# Fitting a minibinder to a helix of a SlyX homolog

A long helix offers a binder no deep pocket, only a narrow strip of side chains whose chemistry changes along its length. On this target, a bacterial SlyX homolog, the strip runs from Y18 through leucines and valines, crosses the polar K32, Q33 and Q36, and turns hydrophobic again around L40, F47 and M51. The problem is to cover the greasy stretches without burying polar groups that have no partner.

Target sequence: MDNAMKDRLIEIETKHAYLENTVDELNSVVVKQQNQIDDLTKQVQRFLSEMSSLVSQIKDNSDEAPPPHF

The starting design is a 92-residue minibinder that lays two helices along this strip: DEEEELEELIKELEALVEELEEIVGKIMEEARKKLKEILKEAKDDGDGDPDDVAEEIIELAAAAEVELENAITNTENKIIILRLKIIEKPMQ

The two are predicted to dock like this:
């Protein structure tokens, strides 16, 4: 194996290592973003549910129903 | 050069969800402020009509839901586009 071929193999290995690190970083971001969006979706669902519950309590007015926490 | 561009794209991708978190928080905060105003006016009037108060809250919730769903969908679309842009960058 001559020196030019060895240099090309080193270059390929270097680029492969860089690409592997980039893919790992992107995958980490994808997982983080999935978790962040799931948490946001749960927060939104709780918020809308609180408003719906308050509407129900207001329509049952004059009874003993306690007000929701808001 | 290509390495630097990919790093910037990944940073831009990370920022999309952080921006969404801020937008969602602002929408919910503004809706909560409007809700407090509705309830305060109902108390100050001495007995606001329960059906009218409920309808105001239903309309507030529907508007907030649309804004929240649009914000999430818009960010999800930007994420898809940006992820494809990152993948399409060919490496030598």
């Amino acid at each position: 194996m001559d020196n030019a071929m060895k240099d090309r193999l080193i270059e390929i290995e270097t680029k492969h290592a860089y690409l592997e690190n980039t893919v790992d970083e992107l995958n980490s971001v994808v997982v983080k973003q999935q978790n962040q969006i799931d948490d946001l979706t749960k927060q939104v669902q709780r918020f809308l549910s609180e408003m719906s519950s308050l509407v129900s309590q207001i329509k049952d007015n004059s009874d003993e129903a306690p007000p929701p926490h808001f | 050069d290509e390495e630097e561009e990919l790093e910037e794209l990944i940073k831009e991708l990370e920022a999309l969800v952080e921006e969404l978190e801020e937008i969602v928080g602002k929408i919910m905060e503004e809706a909560r402020k409007k809700l407090k105003e509705i309830l305060k006016e109902a108390k100050d009037d001495g007995d606001g009509d329960p059906d009218d108060v409920a309808e105001e809250i239903i309309e507030l919730a529907a508007a907030a839901e649309v804004e929240l769903e649009n914000a999430i969908t818009n960010t999800e679309n930007k994420i898809i586009i940006l992820r494809l842009k990152i993948i399409e960058k060919p490496m030598q």

Every structure here is a prediction, and every verdict on binding is computed from those structures rather than measured. Each mutant is made from, and compared with, the best design so far, called the working design.

## L60F and A61G

Binder residues L60 and A61, on helix 2, both rest against target M51. My guess from the modelling is that swapping them for phenylalanine and glycine weakens binding.

Both new residues only graze M51, although binder M28 gains contact with target Q43 and V44. Glycine removes a methyl group and tends to destabilize helices, and the rigid ring may fit less well than leucine. Either could be responsible, and neither is kept.

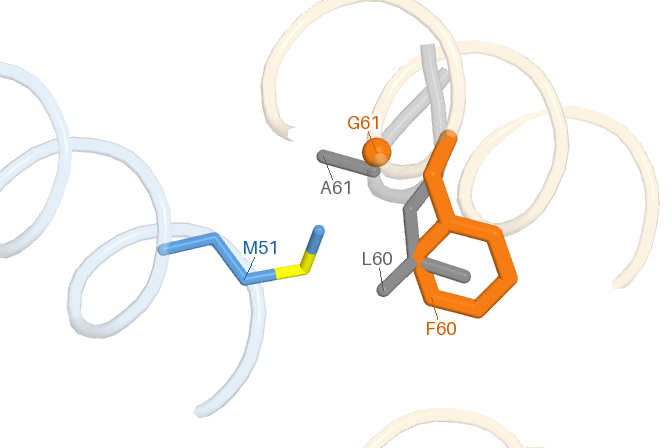
Binder swaps L60F and A61G beside target M51, with old side chains in gray, new ones in orange and target residues in blue. Dashes in these pictures mark polar contacts in a single prediction; the discussion ignores those that don't recur across predictions.

## E3Q and L68F

Binder E3 lies against target Y18, while binder L68 covers target V44 and F47. The double variant is predicted to bind about as well.

Both positions keep their partners, and binder M28 again reaches target Q43 and V44. There seems to be room for a ring at 68, but no evident reward, so the starting design stays.

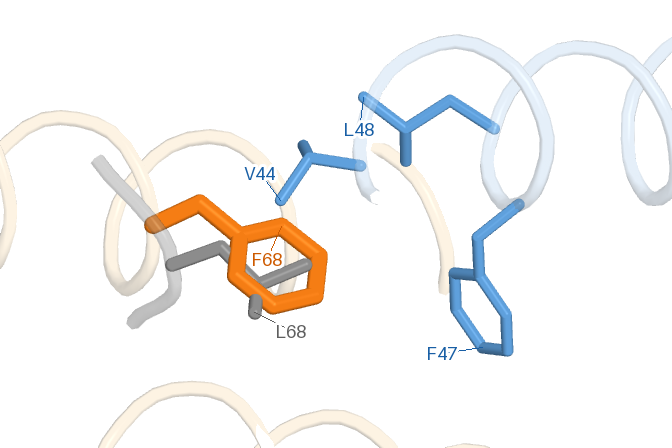
Binder L68F with target V44, F47 and L48.

## E76Q

Binder E76, on helix 2, only brushes target I37. Note on E76Q: predicted binding stays put.

Glutamine is just as marginal a contact, which may explain why removing the charge matters so little. The swap is not retained.

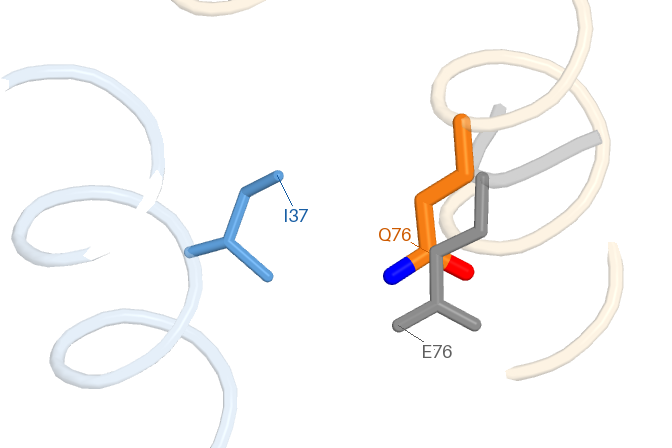
Binder E76Q near target I37.

## E14F and M28L

On helix 1, binder E14 leans on target V29, and M28 on target F47. This variant probably binds worse, going by the prediction.

Leucine still meets F47, but phenylalanine leaves V29 and merely skims target K32 and Q33, polar neighbours that plausibly suit a ring poorly. New contacts from binder L35 and I57 to target M51 do not compensate. Both swaps are dropped, their separate effects unknown.

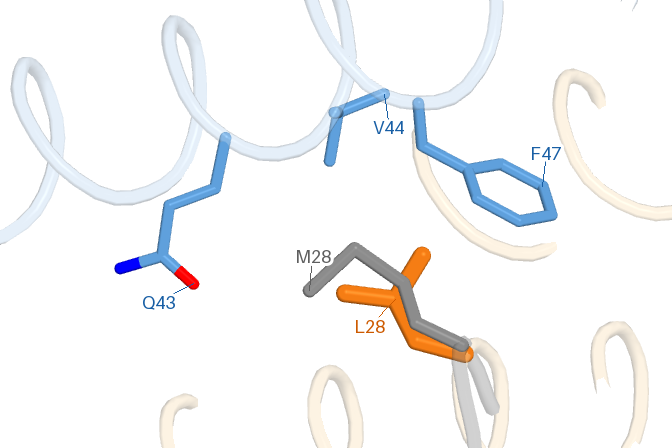
Binder M28L with target Q43, V44 and F47.

## E3Y and I58M

Binder E3 touches target Y18, and binder I58 sits against target V55. My guess, from the computed result, is that this pair leaves binding unchanged.

Tyrosine spreads over target K15, Y18 and L19 and adds a backbone hydrogen bond with Y18, while methionine keeps V55. Extra contact at the binder's tip may be worth little because helix ends often fray. Neither swap is adopted.

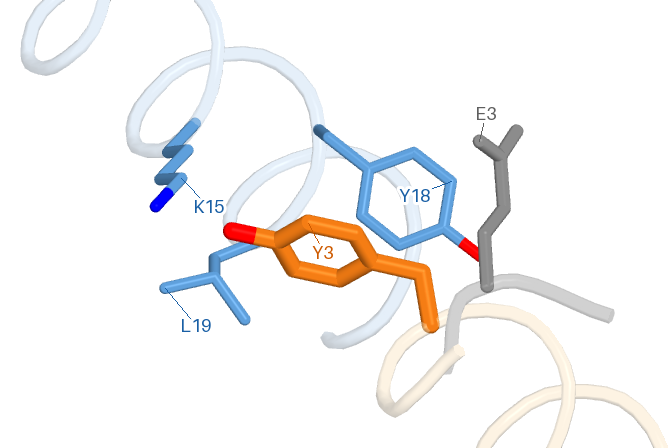
Binder E3Y with target K15, Y18 and L19.

## V17T and I79L

Binder V17 sits among target Q33, Q36 and I37, while binder I79 barely reaches Q33 and I37. The variant is predicted to bind the target better.

Threonine has nearly valine's shape, with a hydroxyl replacing one methyl. It stays against I37 and now hydrogen-bonds to both glutamines. L79 remains peripheral, and binder M28 picks up target Q43. Satisfying the two amides is the likeliest explanation, though the swaps are not tested separately. Both enter the working design.

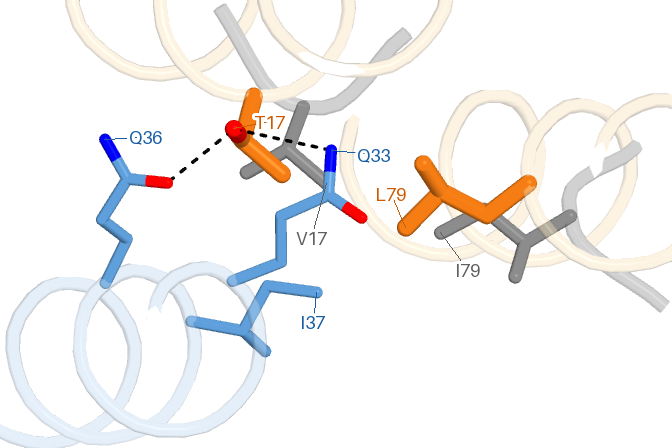
Binder V17T and I79L with target Q33, Q36 and I37.

## E21I and R32F

In the working design, binder E21 lies against target L40, and R32 against target F47. Note on this pair: predicted binding goes down.

Both replacements keep those partners, while binder M28 loses target Q43. The contacts explain little. Arginine may better suit a spot near target E50, with which it forms a salt bridge in the starting model. The pair is discarded.

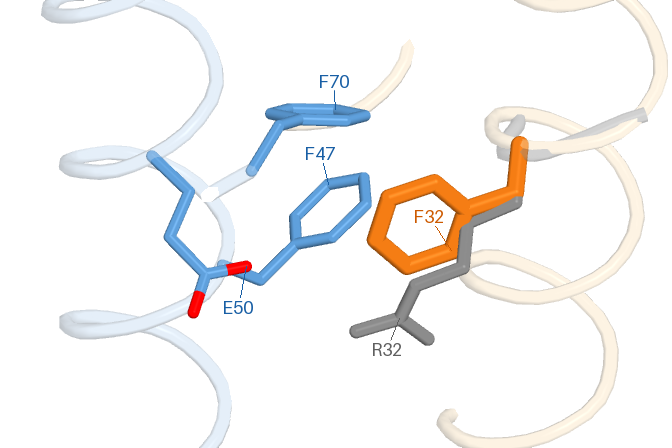
Binder R32F with target F47, E50 and F70.

## A31Y and I58V

The small binder residue A31 faces target F47, and binder I58 contacts target V55. This variant probably binds far worse, according to the prediction.

Both local contacts survive, but distant ones change. Binder L6, L13 and E14 lose packing against target Y18, V29's neighbour Q33, and V29 itself, respectively, while binder I10 gains target L26 and L39 gains target L54. A tyrosine in an alanine's space may lever helix 1 out of position, though the shorter valine could contribute. Neither swap stays.

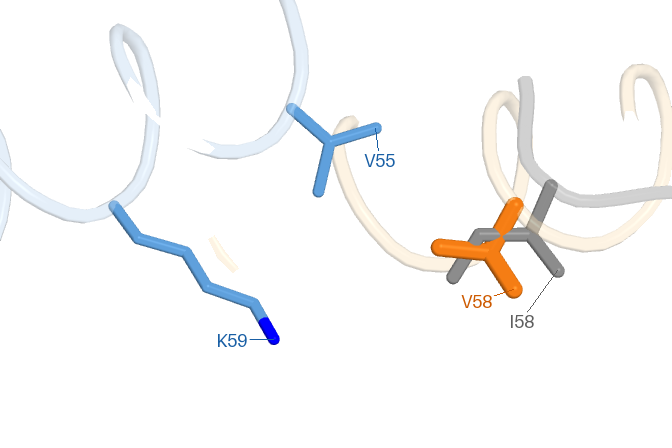
Binder I58V with target V55 and K59.

## T17I and R83M

Binder T17 hydrogen-bonds to target Q33 and Q36. From helix 2, binder R83 also bonds to Q33 while resting on target V30. My guess from the models is that these swaps weaken binding.

The hydrophobic replacements still pack in place, but neither side chain can make those hydrogen bonds. Binder L6, L13 and E14 lose the same contacts as in the previous mutant. Depriving the glutamines of partners is a plausible cost, although it cannot be divided between the swaps. T17 and R83 remain.

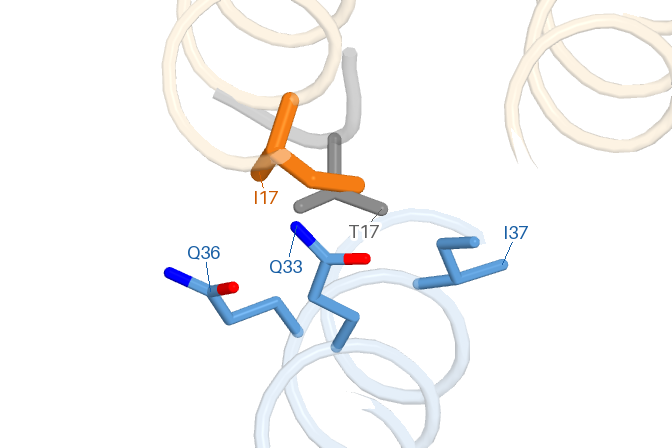
Binder T17I with target Q33, Q36 and I37.

## P90I

Binder P90, at the end of helix 2, touches target Y18, L19 and T22. The P90I variant is predicted to bind better.

Isoleucine settles against target T22 and V23. Elsewhere, binder E18 forms a salt bridge with target K32, E21 packs against target Q36, and L39 reaches target L54. Isoleucine offers a branched hydrophobic surface and restores the backbone NH that proline lacks, so better packing and a steadier helix end could both help. This swap acts alone, earns the credit and joins the working design.

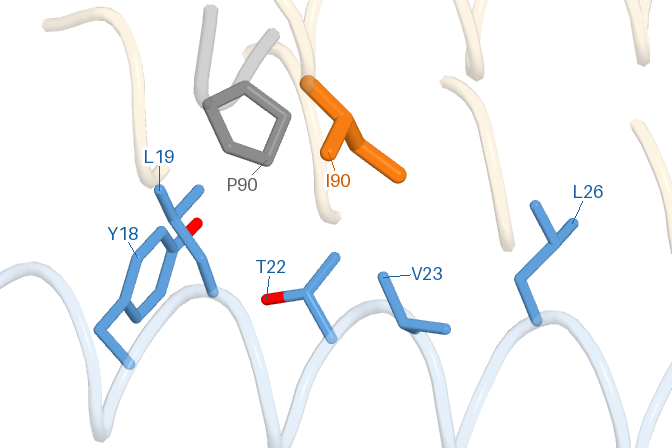
Binder P90I with target Y18, L19, T22, V23 and L26.

## E21I

Binder E21 now hydrogen-bonds to target Q36 and lies against both Q36 and L40. Note on E21I by itself: computed binding stays put.

Isoleucine keeps the packing without the hydrogen bond, and binder L39 slips off target L54. Hydrophobic contact may offset the lost bond. The result also casts suspicion on R32F in the earlier pair, although the background has since changed. E21 stays.

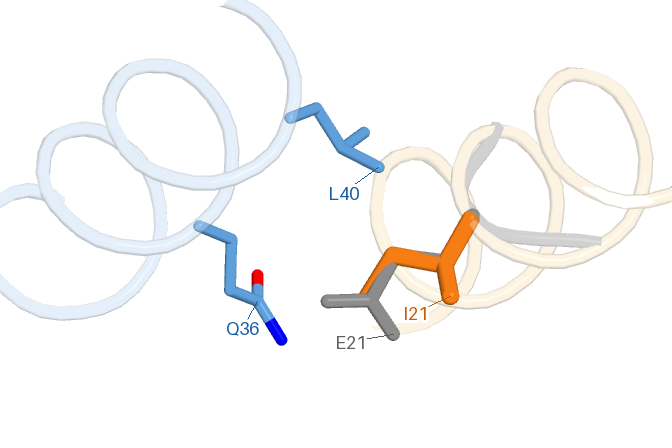
Binder E21I with target Q36 and L40.

## P50A

Binder P50 makes only glancing contact with target I58. The P50A variant is expected to bind about equally, probably.

Alanine grazes target I58 and S62, apparently too lightly to matter. Removing a proline is evidently no general recipe, and this one is left in place.

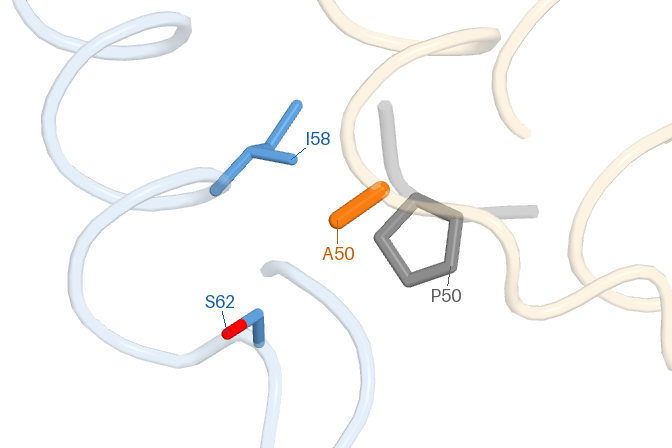
Binder P50A near target I58 and S62.

## E7Q and M28I

Binder E7 has no consistent target partner, while M28 spans target Q43 and F47. My guess from the predictions is that the pair leaves binding unchanged.

Q7 gains a hydrogen bond to target E25, I28 holds F47 but not Q43, and binder L39 loses target L54. These changes may cancel, or each may be minor. Neither swap is carried forward.

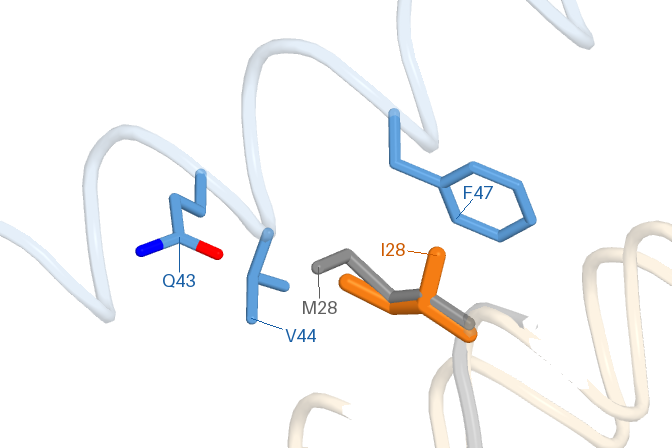
Binder M28I with target Q43, V44 and F47.

## E3P

Binder E3 now has a backbone hydrogen bond with target Y18 as well as packing against it. The E3P variant is predicted to bind about as well.

Proline keeps the packing and loses the bond, and binder L39 again releases target L54. A helix's first turn generally accommodates proline, which may explain the tolerance. The working design is unchanged.

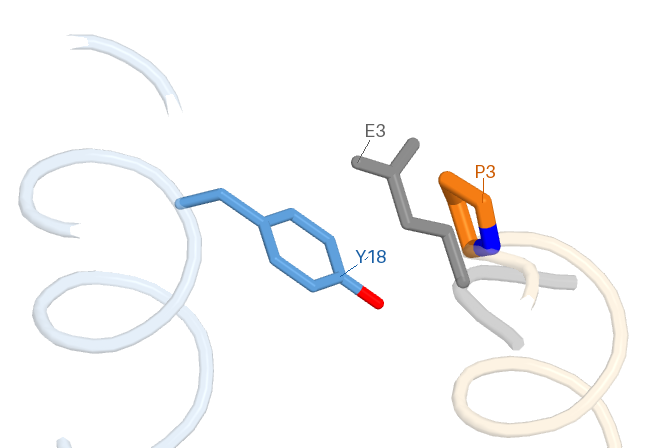
Binder E3P beside target Y18.

## L35A

Binder L35 rests on target L54. Note on L35A: modelled binding stays put.

Alanine scarcely reaches target M51 and L54, and binder L60 loses M51. However, binder M28, L39 and A64 gain contact with target V44, I58 and F47, respectively. The interface seems to resettle around the gap, with no net gain, so L35 stays.

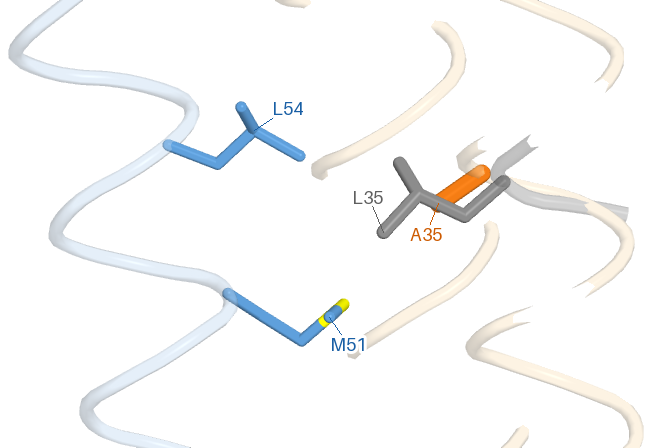
Binder L35A with target M51 and L54.

## E3P and E21I

Binder E3 and E21 each pack and hydrogen-bond, with target Y18 and Q36 respectively. The combined variant probably binds about equally, the prediction suggests.

Both hydrogen bonds disappear while the packing persists, in agreement with the single swaps. These bonds appear dispensable, and the pair is not adopted.

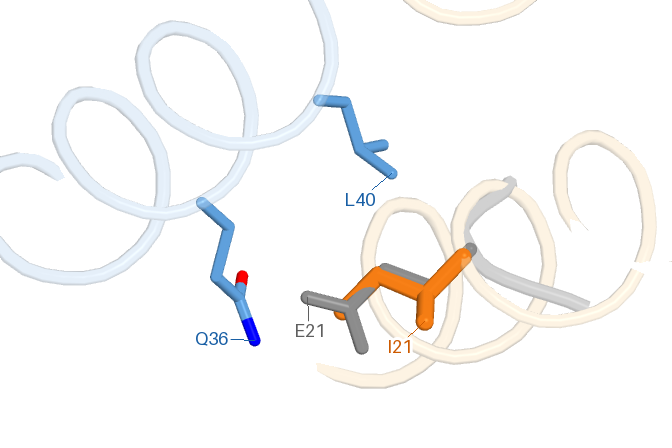
Binder E21I with target Q36 and L40.

## What this target wants from a binder

The best design carries V17T, I79L and P90I. It is predicted to bind far better than the start, with a confidently modelled interface.

Final sequence: DEEEELEELIKELEALTEELEEIVGKIMEEARKKLKEILKEAKDDGDGDPDDVAEEIIELAAAAEVELENAITNTENKLIILRLKIIEKIMQ

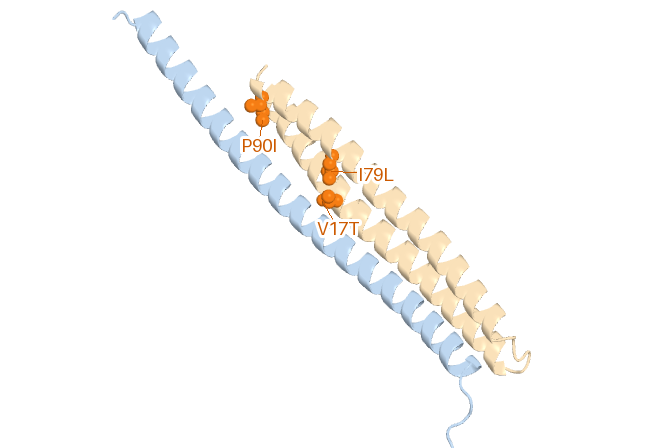
The whole final complex, with the target in pale blue, the binder in pale orange and side chains that differ from the start as orange spheres.

The predictions favor a binder that follows the target's changing chemistry. At the polar middle, that means a small hydroxyl-bearing residue at binder 17 for target Q33 and Q36, supported by R83, with E14 and E18 pairing with target K32. Near target T22 and V23, they favor isoleucine over proline at binder 90, the one gain traced to a single swap.

Hydrophobic packing carries most of the rest. Binder L20 and V24 cover target L40; M28, A31 and L68 surround target F47; L60 and A61 meet target M51; and I57 and I58 meet target V55. Binder positions 3, 21, 35, 50 and 76 tolerate the swaps tried without a predicted gain.

The predictions disfavor stripping the polar groups from binder 17 and 83 together. They also advise caution with aromatic rings at 14, 31, 32 and 60, glycine at 61 and valine at 58, although each of these warnings comes from a double mutant.